Nanobody mutations at a hydrophobic site on RsfS

The site on RsfS, the ribosomal silencing factor from Actinomycetota, poses a problem of shape and burial. Aromatic and aliphatic side chains spread across its strands and an adjoining helical stretch, among charged residues and exposed backbone. A binder has to cover the greasy surface without stranding those polar groups away from water. All structures and binding effects described here are computed, and none has been measured.

Target sequence: MTEPQSLQQSTLERSTQPVREGGGVDDPHALALAIAKVADDLKAQDIVILSVADAVGYADYFVLATGNTDRQTKAVHDNVLKTIKDDERIIPKRVEGVTEATWILMDYLDVVLHVFTPDARDFYRLDRLYGDVPRESFGTPS

Starting nanobody: QVQLVETGGGLVQPGGSLRLSCTASGFISIFAFMTWYRQAPGKQRELVAVISLSRDYTNYTDSVRGRFTISRDNTKNMVYLQMNSLKPEDTAVYYCNVALSDSWGQGTQVTVSS

The predicted pose of the binder on its target:
């Protein structure tokens, strides 16, 4: 037997909580998975979560994703921004690259999302740059 | 806001060399790459070379690979582009920038002509 009113009240309580920039979240890996899920729902490819805490001092995870077009990278940006704000009450500290949209960076402090078009993914090669860190793939292989 | 100053351009004969310099000031994200671009008359600005600010990584567009070398001096906030074996097709205004930035300097003209 379901309790829809309890679920509705819990959802409403989260949606009315103050919005804040990221940093010091309870579970950075869960935030990385939530971001990766949004990218996957929009059919982004080659989604990888890099555990970078020991390689850099400013973040625990990078999420890398590929959108086949600049419109798809923008859609990932728009939907991550909305979903993470709605579900987690977190906004990014900074966002870069949305105008050209060949590489969009969304800095949630504990987690940084990088969304590339394929040519940009191959050119900057963040996967290789951090080839020595733990990683996990997310979503359906392309 | 990032401010960018490019220097080192000039007129050079084919086969010659030039070294471009880029000074960047203002906030620069530690995620960022410093990038050289070029724009020939009537063409779109194209990416030439990239260097990571945080790790040892460089890459080049195919047309300059093996002839151009990007490097940096973090103590001076300088990025350089050593251009060897210059060809007339390399004639352009050269710009440096932080990747993802929409702010541009005035660039420096490189002309390769006999």
């Amino acid at each position: 037997m379901t309790e829809p009113q309890s679920l509705q009240q819990s959802t409403l309580e989260r949606s009315t909580q103050p919005v804040r920039e990221g940093g010091g979240v309870d579970d950075p890996h869960a935030l990385a998975l939530a971001i990766a899920k949004v990218a996957d729902d929009l059919k982004a490819q080659d989604i990888v979560i890099l555990s970078v805490a020991d390689a850099v001092g400013y973040a625990d995870y990078f999420v890398l994703a590929t959108g086949n077009t600049d419109r798809q990278t923008k859609a990932v940006h728009d939907n991550v921004l909305k979903t993470i704000k709605d579900d987690e009450r977190i906004i990014p500290k900074r966002v870069e690259g949305v105008t050209e949209a060949t590489w969009i960076l969304m800095d949630y402090l504990d987690v940084v999302l990088h969304v590339f078009t394929p040519d940009a993914r191959d050119f900057y090669r963040l996967d290789r740059l951090y080839g020595d860190v733990p990683r996990e793939s997310f979503g359906t292989p392309s | 806001q990032v401010q960018l100053v490019e220097t080192g351009g000039g007129l050079v004969q084919p086969g010659g060399s030039l070294r471009l310099s880029c000074t960047a000031s203002g906030f620069i994200s530690i995620f960022a790459f410093m990038t050289w671009y070029r724009q020939a008359p009537g063409k779109q600005r194209e990416l030439v070379a990239v260097i990571s600010l945080s790790r040892d990584y460089t890459n080049y567009t195919d047309s300059v690979r093996g002839r151009f070398t990007i490097s940096r001096d973090n103590t001076k906030n300088m990025v350089y582009l050593q251009m060897n074996s210059l060809k007339p097709e390399d004639t352009a205004v050269y710009y440096c920038n932080v990747a993802l930035s929409d702010s541009w300097g005035q660039g420096t003209q490189v002309t390769v002509s006999s």

Numbering runs sequentially along each chain and follows no antibody scheme. In the starting model, the binder's CDR1 and CDR3 lie over the strands around target W103 and L105, while CDR2 covers target F123, Y124 and L129. Each mutant is made from the running best, initially the starting nanobody, and compared with it.

1. F33->T, in CDR1, is predicted to be severely deleterious. Binder F33 rests against target W103, Y124 and L126, bridging strand and helix, and with threonine the complex cannot be modelled reliably. A short, partly polar side chain probably offers too little to this hydrophobic patch.

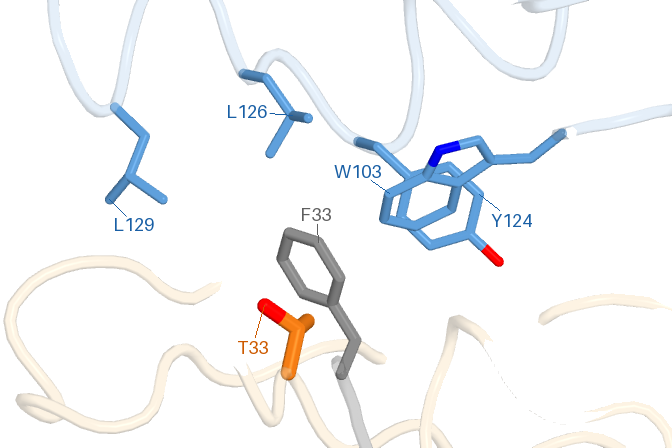
Binder F33->T beside target W103, Y124 and L126, with the old side chain gray, the new one orange and target residues blue. Each close-up shows one of several predicted models, with close polar atoms joined by dashes; the discussion ignores those that don't recur across predictions.

2. F33->L is predicted to be beneficial and becomes the running best. Leucine keeps only target W103, but binder F31 shifts from target D107 and V112 toward W103 and L126, and binder Y57 gains a hydrogen bond to the backbone of target Y124. Unlike threonine, leucine may preserve enough hydrophobic bulk while giving its neighbours room to settle.

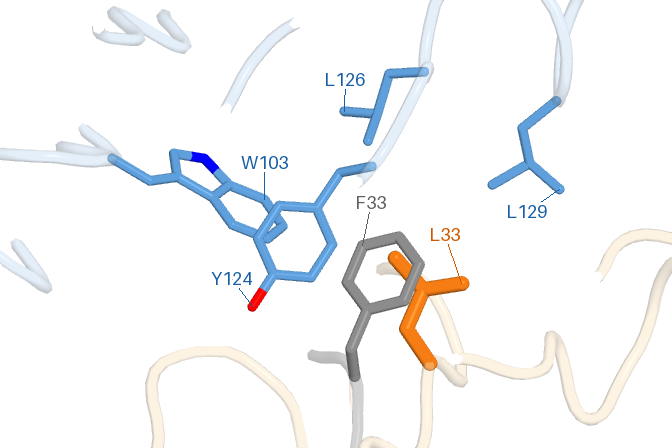
Binder F33->L with target W103, Y124, L126 and L129.

3. In CDR2, S52->D is predicted to be highly damaging. The serine only grazes target L129, yet the mutant has no dependable placement on the target. A charge beside a leucine could be costly in this version of the interface, but so slight a contact does not explain the size of the effect.

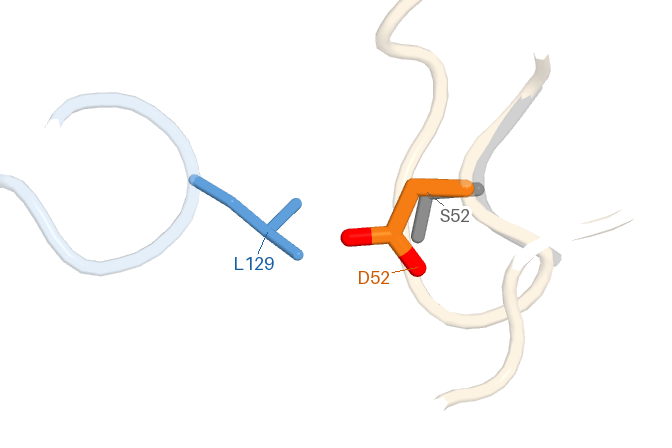
Binder S52->D near target L129, laid onto the earlier design's pose.

4. The CDR2 pair V50->I and R55->Y is predicted to be strongly deleterious. Binder V50 sits against target F123 and Y124. Binder R55 lies along target L129 and Y130, hydrogen-bonds to the L129 backbone and forms a salt bridge with target D132. The mutant yields no trustworthy complex. Crowding at either position is plausible, but the two cannot be separated.

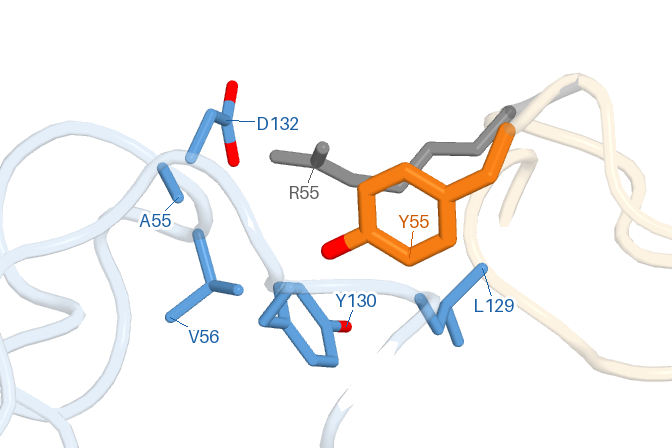
Binder R55->Y laid onto the earlier design's pose, with target L129, Y130 and D132.

5. Together, I30->V in CDR1 and R55->K in CDR2 are predicted to be neutral, and neither is kept. Binder I30 touches target Y58 and F62 and hydrogen-bonds to Y58 through its backbone, whereas valine makes no lasting contact. Lysine retains only the packing against target L129, and binder F31 leaves target L126. The lost contacts, including the salt bridge, seem to count for little here.

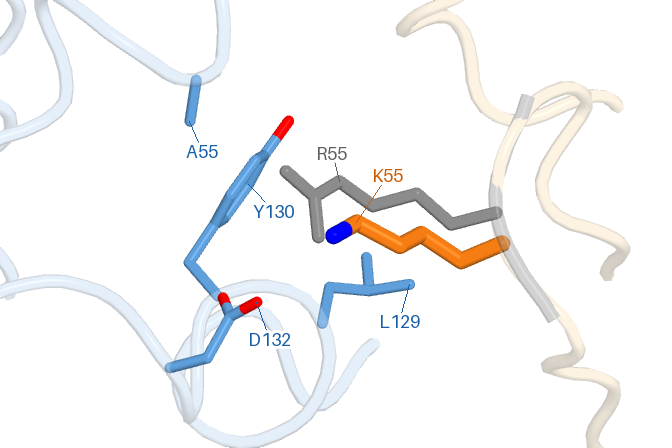
Binder R55->K with target A55, L129, Y130 and D132.

6. R55->W alone is predicted to be severely damaging. Arginine's contacts with target L129, Y130 and D132 give way to an uncertain binding mode. Since the lysine mutant manages without the salt bridge, the likelier trouble is a bulky, rigid ring replacing a flexible, positively charged chain.

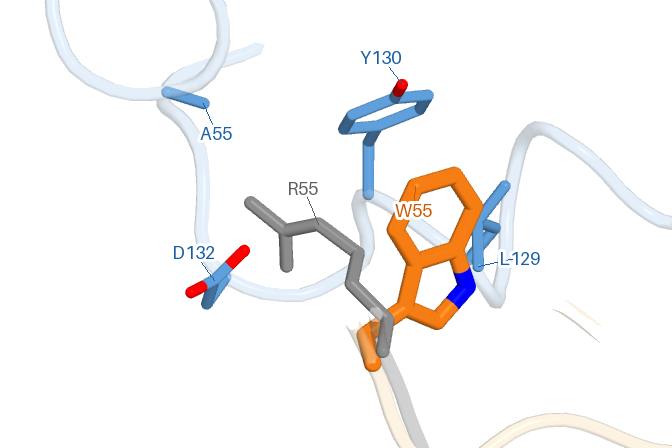
Binder R55->W laid onto the earlier design's pose, near target L129, Y130 and D132.

7. Combining F31->Y in CDR1 with Y57->K in CDR2 is predicted to be highly deleterious. Binder F31 nestles among target F62, W103, H114 and L126. Binder Y57 lies on target Y124, R125 and L129 and hydrogen-bonds to the backbones of F123 and Y124. No reliable complex emerges, which could reflect a buried hydroxyl at 31, the missing tyrosine at 57, or both.

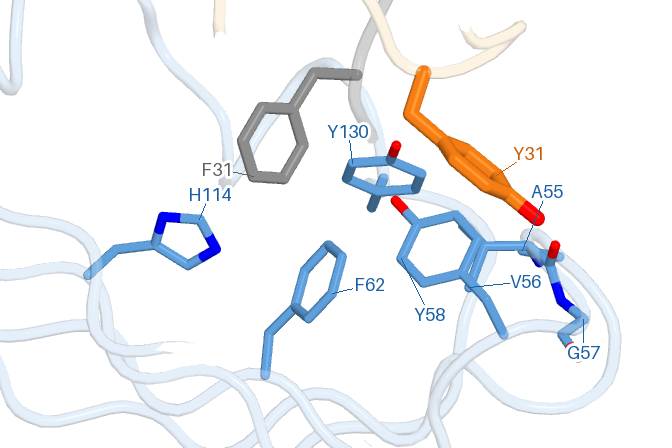
Binder F31->Y laid onto the earlier design's pose, among target Y58, F62, H114 and Y130.

8. F31->L is predicted to be advantageous and is carried forward with L33. Leucine holds target F62, W103 and H114 but releases L126. Binder Y57 picks up target R128 and loses its hydrogen bond to the F123 backbone. The gain may come from an easier fit of a smaller aliphatic group among the target's rings.

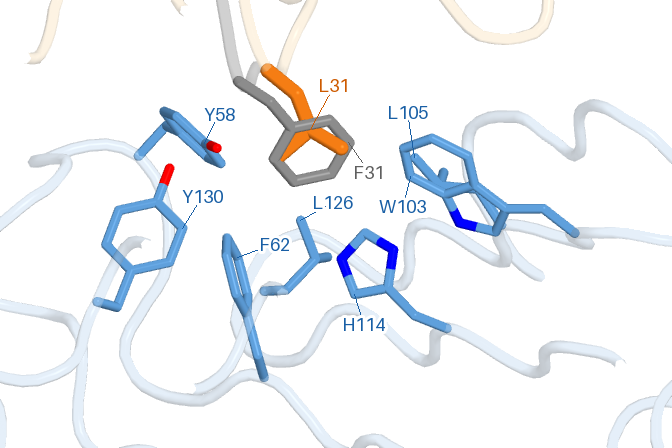
Binder F31->L with target F62, W103, H114 and L126.

9. In CDR3, A99->N with L100->S is predicted to be beneficial, and both join the running best. Previously, binder A99 touched target W103, and L100 lay across target E96, W103 and L105. N99 only brushes those three, but S100 stays against W103 and hydrogen-bonds to its backbone, while its own backbone bonds to target E96 and the G97 backbone. Elsewhere, binder I30 gains target L105, the backbone bond to target Y58 passes from binder I30 to L31, and binder T35 moves from target F123 to Y124. Polar pairing along the strand plausibly outweighs the lost leucine, though neither mutation is tested alone.

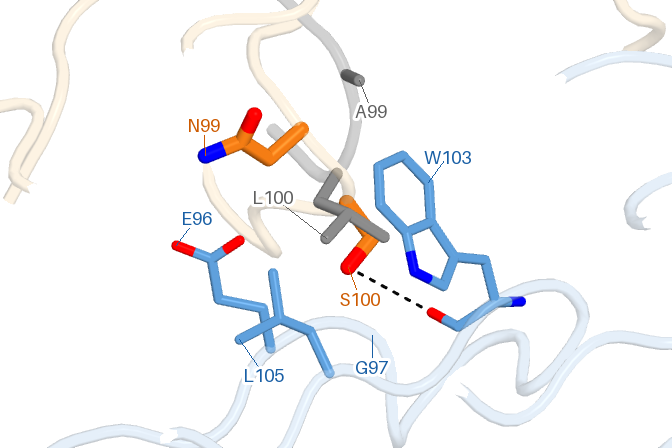
Binder A99->N and L100->S with target E96, G97, W103 and L105.

10. S52->D with R55->Y, both in CDR2, is predicted to be strongly damaging. In the running best, binder S52 leans on target L129 and R55 no longer has a stable partner. Aspartate scarcely reaches L129, while tyrosine meets target Y130 and bonds to the backbone of target A55. Binder I30 loses target L105 and V112, so the new contacts may come at the expense of CDR1 seating.

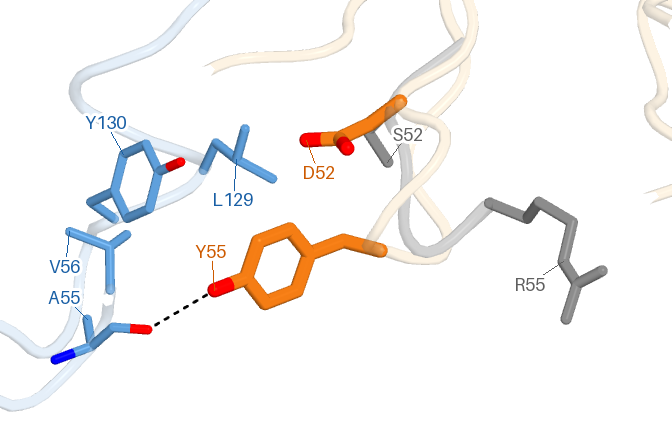
Binder S52->D and R55->Y near target A55, L129 and Y130, with the old binder laid onto the new pose.

11. Pairing R55->Y with its neighbour D56->G is predicted to be severely deleterious. Tyrosine gains target L129 and Y130, and position 56 has no persistent contact before or after. Despite some added packing elsewhere, binder I30 loses target L105, and hydrogen bonds from binder L31 to target Y58 and from binder Y57 to target Y124 disappear. An aromatic at 55 is again suspect, although glycine could also loosen the loop.

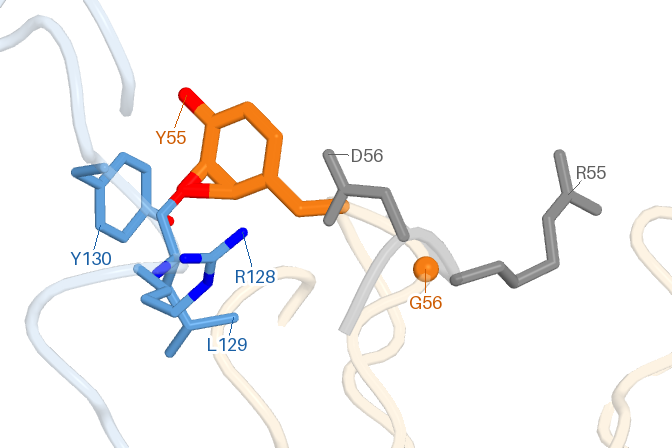
Binder R55->Y and D56->G near target R128, L129 and Y130, with the old binder laid onto the new pose.

12. The mutant carrying V50->I in CDR2 and S100->A in CDR3 is predicted to be highly damaging. Isoleucine keeps target F123 and Y124, though binder T35 loses Y124. Alanine preserves the backbone bonds to target E96 and G97 but has no hydroxyl for the W103 backbone. That missing bond, crowding at 50, or both could be responsible.

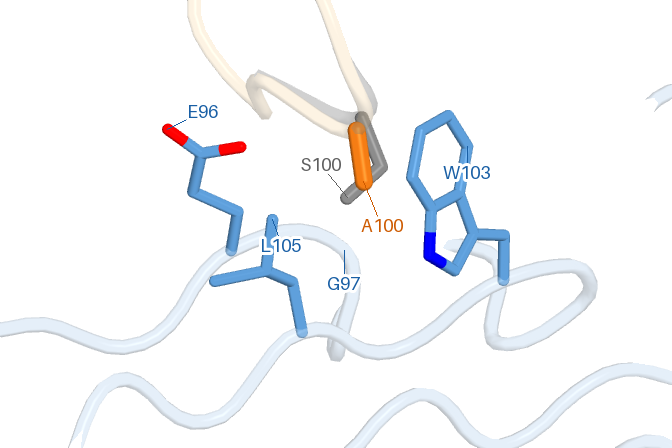
Binder S100->A with target E96, G97, W103 and L105.

13. I30->T, in CDR1, is predicted to be deleterious. Isoleucine now spans target Y58, L105, D107 and V112, and threonine keeps only Y58. It shares the branching but is shorter and more polar, which probably suits this largely hydrophobic surface less well.

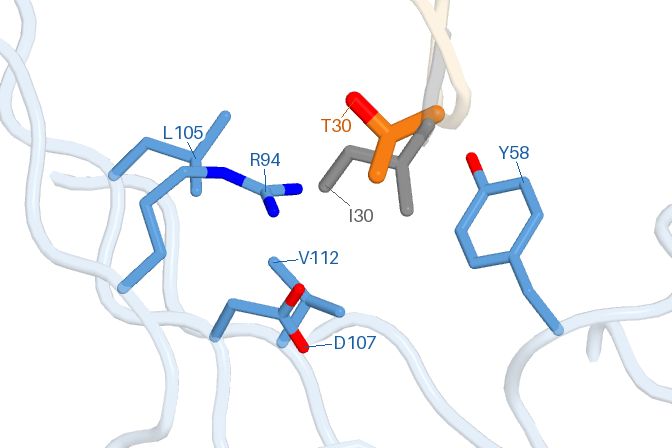
Binder I30->T with target Y58, L105, D107 and V112.

14. At the same position, I30->L is predicted to be strongly deleterious. Leucine also retains only target Y58, and added CDR3 contacts with target W103 and G97 do not compensate. Shape therefore seems to matter as well as hydrophobicity. Valine was tolerated in mutant 5, but alongside another mutation and before I30 had this set of contacts.

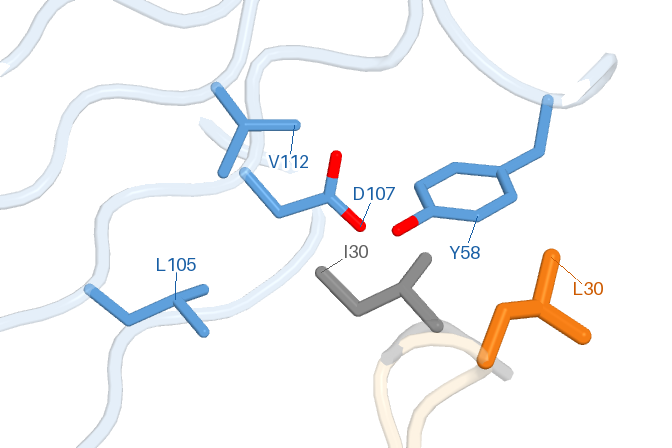
Binder I30->L with target Y58, L105, D107 and V112.

15. In CDR2, Y57->P plus N59->D is predicted to be severely damaging. Both original residues hydrogen-bond to the backbone of target F123, and Y57 also bonds to target Y124 and covers R125 and L129. The mutant cannot be placed with any certainty. Neither new side chain donates a hydrogen bond, and proline may also distort the binder's backbone.

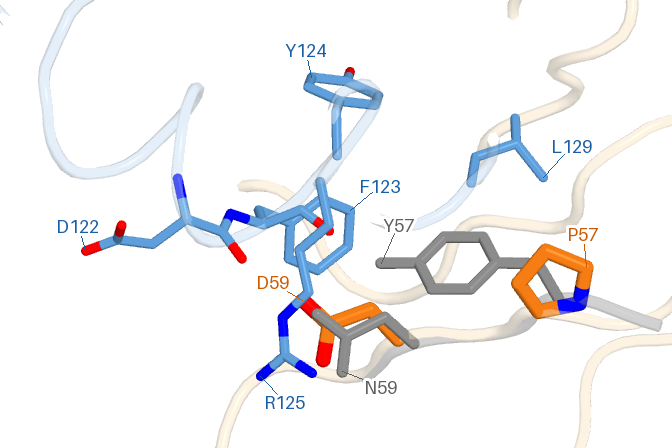
Binder Y57->P and N59->D laid onto the earlier design's pose, with target F123, Y124, R125 and L129.

16. S52->D, made alone on the present running best, is predicted to be tolerated, with no real change, and is not kept. Aspartate rests on target L129 as serine does. The contrast with mutant 3 suggests that its cost depends on the rest of the interface. It also points to R55->Y, alone or in combination, as the problem in mutant 10.

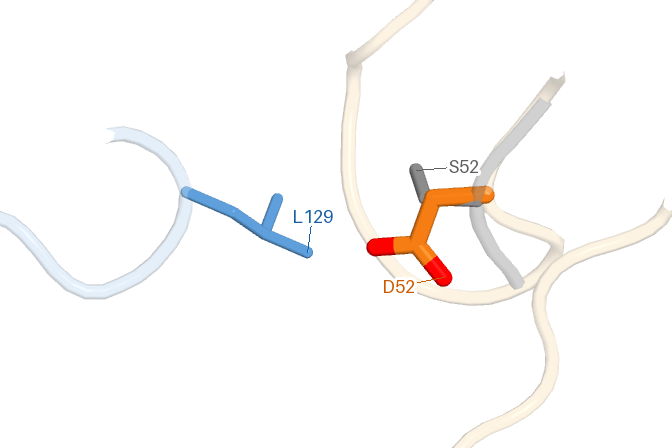
Binder S52->D beside target L129.

17. L31->Y, in CDR1, is predicted to be damaging. Leucine contacts target F62, W103 and Y130 and bonds through its backbone to target Y58. Tyrosine lies against target V56, Y58 and F62 without that bond, and binder I30 loses target L105, D107 and V112. The larger ring appears to unseat its neighbour.

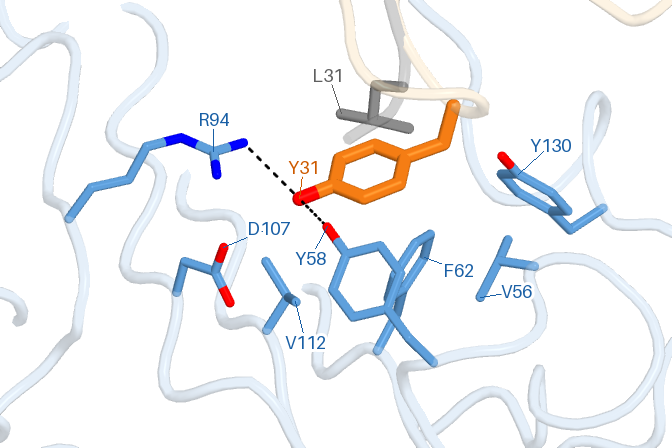
Binder L31->Y with target V56, Y58, F62 and Y130.

The overall best is mutant 9, which carries F31->L, F33->L, A99->N and L100->S. It is predicted to bind far better than the starting nanobody, and its interface is modelled with confidence.

Final sequence: QVQLVETGGGLVQPGGSLRLSCTASGFISILALMTWYRQAPGKQRELVAVISLSRDYTNYTDSVRGRFTISRDNTKNMVYLQMNSLKPEDTAVYYCNVNSSDSWGQGTQVTVSS

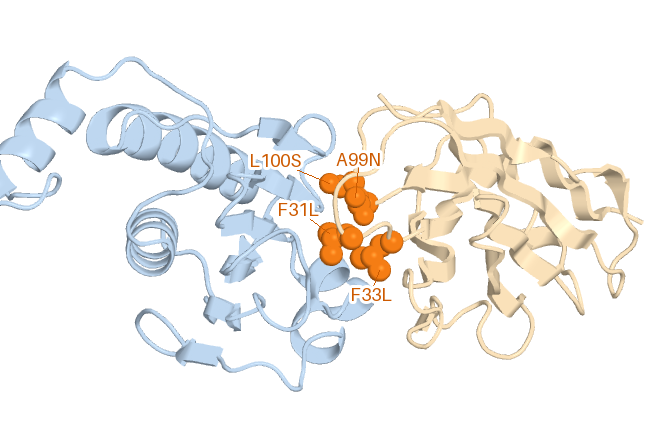
The final complex, with the target pale blue, the binder pale orange and side chains that differ from the start as orange spheres.

For this target, the predictions favor a closely fitted aliphatic CDR1: isoleucine at 30 over target Y58, L105 and V112, and leucines at 31 and 33 around target W103. In CDR3 they favor serine at 100, introduced with N99, hydrogen-bonding to target E96, G97 and W103. On the helical side, the favored design keeps binder L47 and V50 against target F123 and Y124, with binder Y57 and N59 bonding to the backbone there, though none of these four is changed alone.

The predictions disfavor aromatics at binder position 55, tyrosine at 31, threonine at 33, and threonine or leucine at 30. They also go against the double mutants that remove binder Y57 or the S100 hydroxyl, while aspartate at 52 is neutral at best. Overall they favor moderately sized hydrophobic side chains on the target's aromatic patch, with hydrogen-bonding partners for the exposed backbone on either side.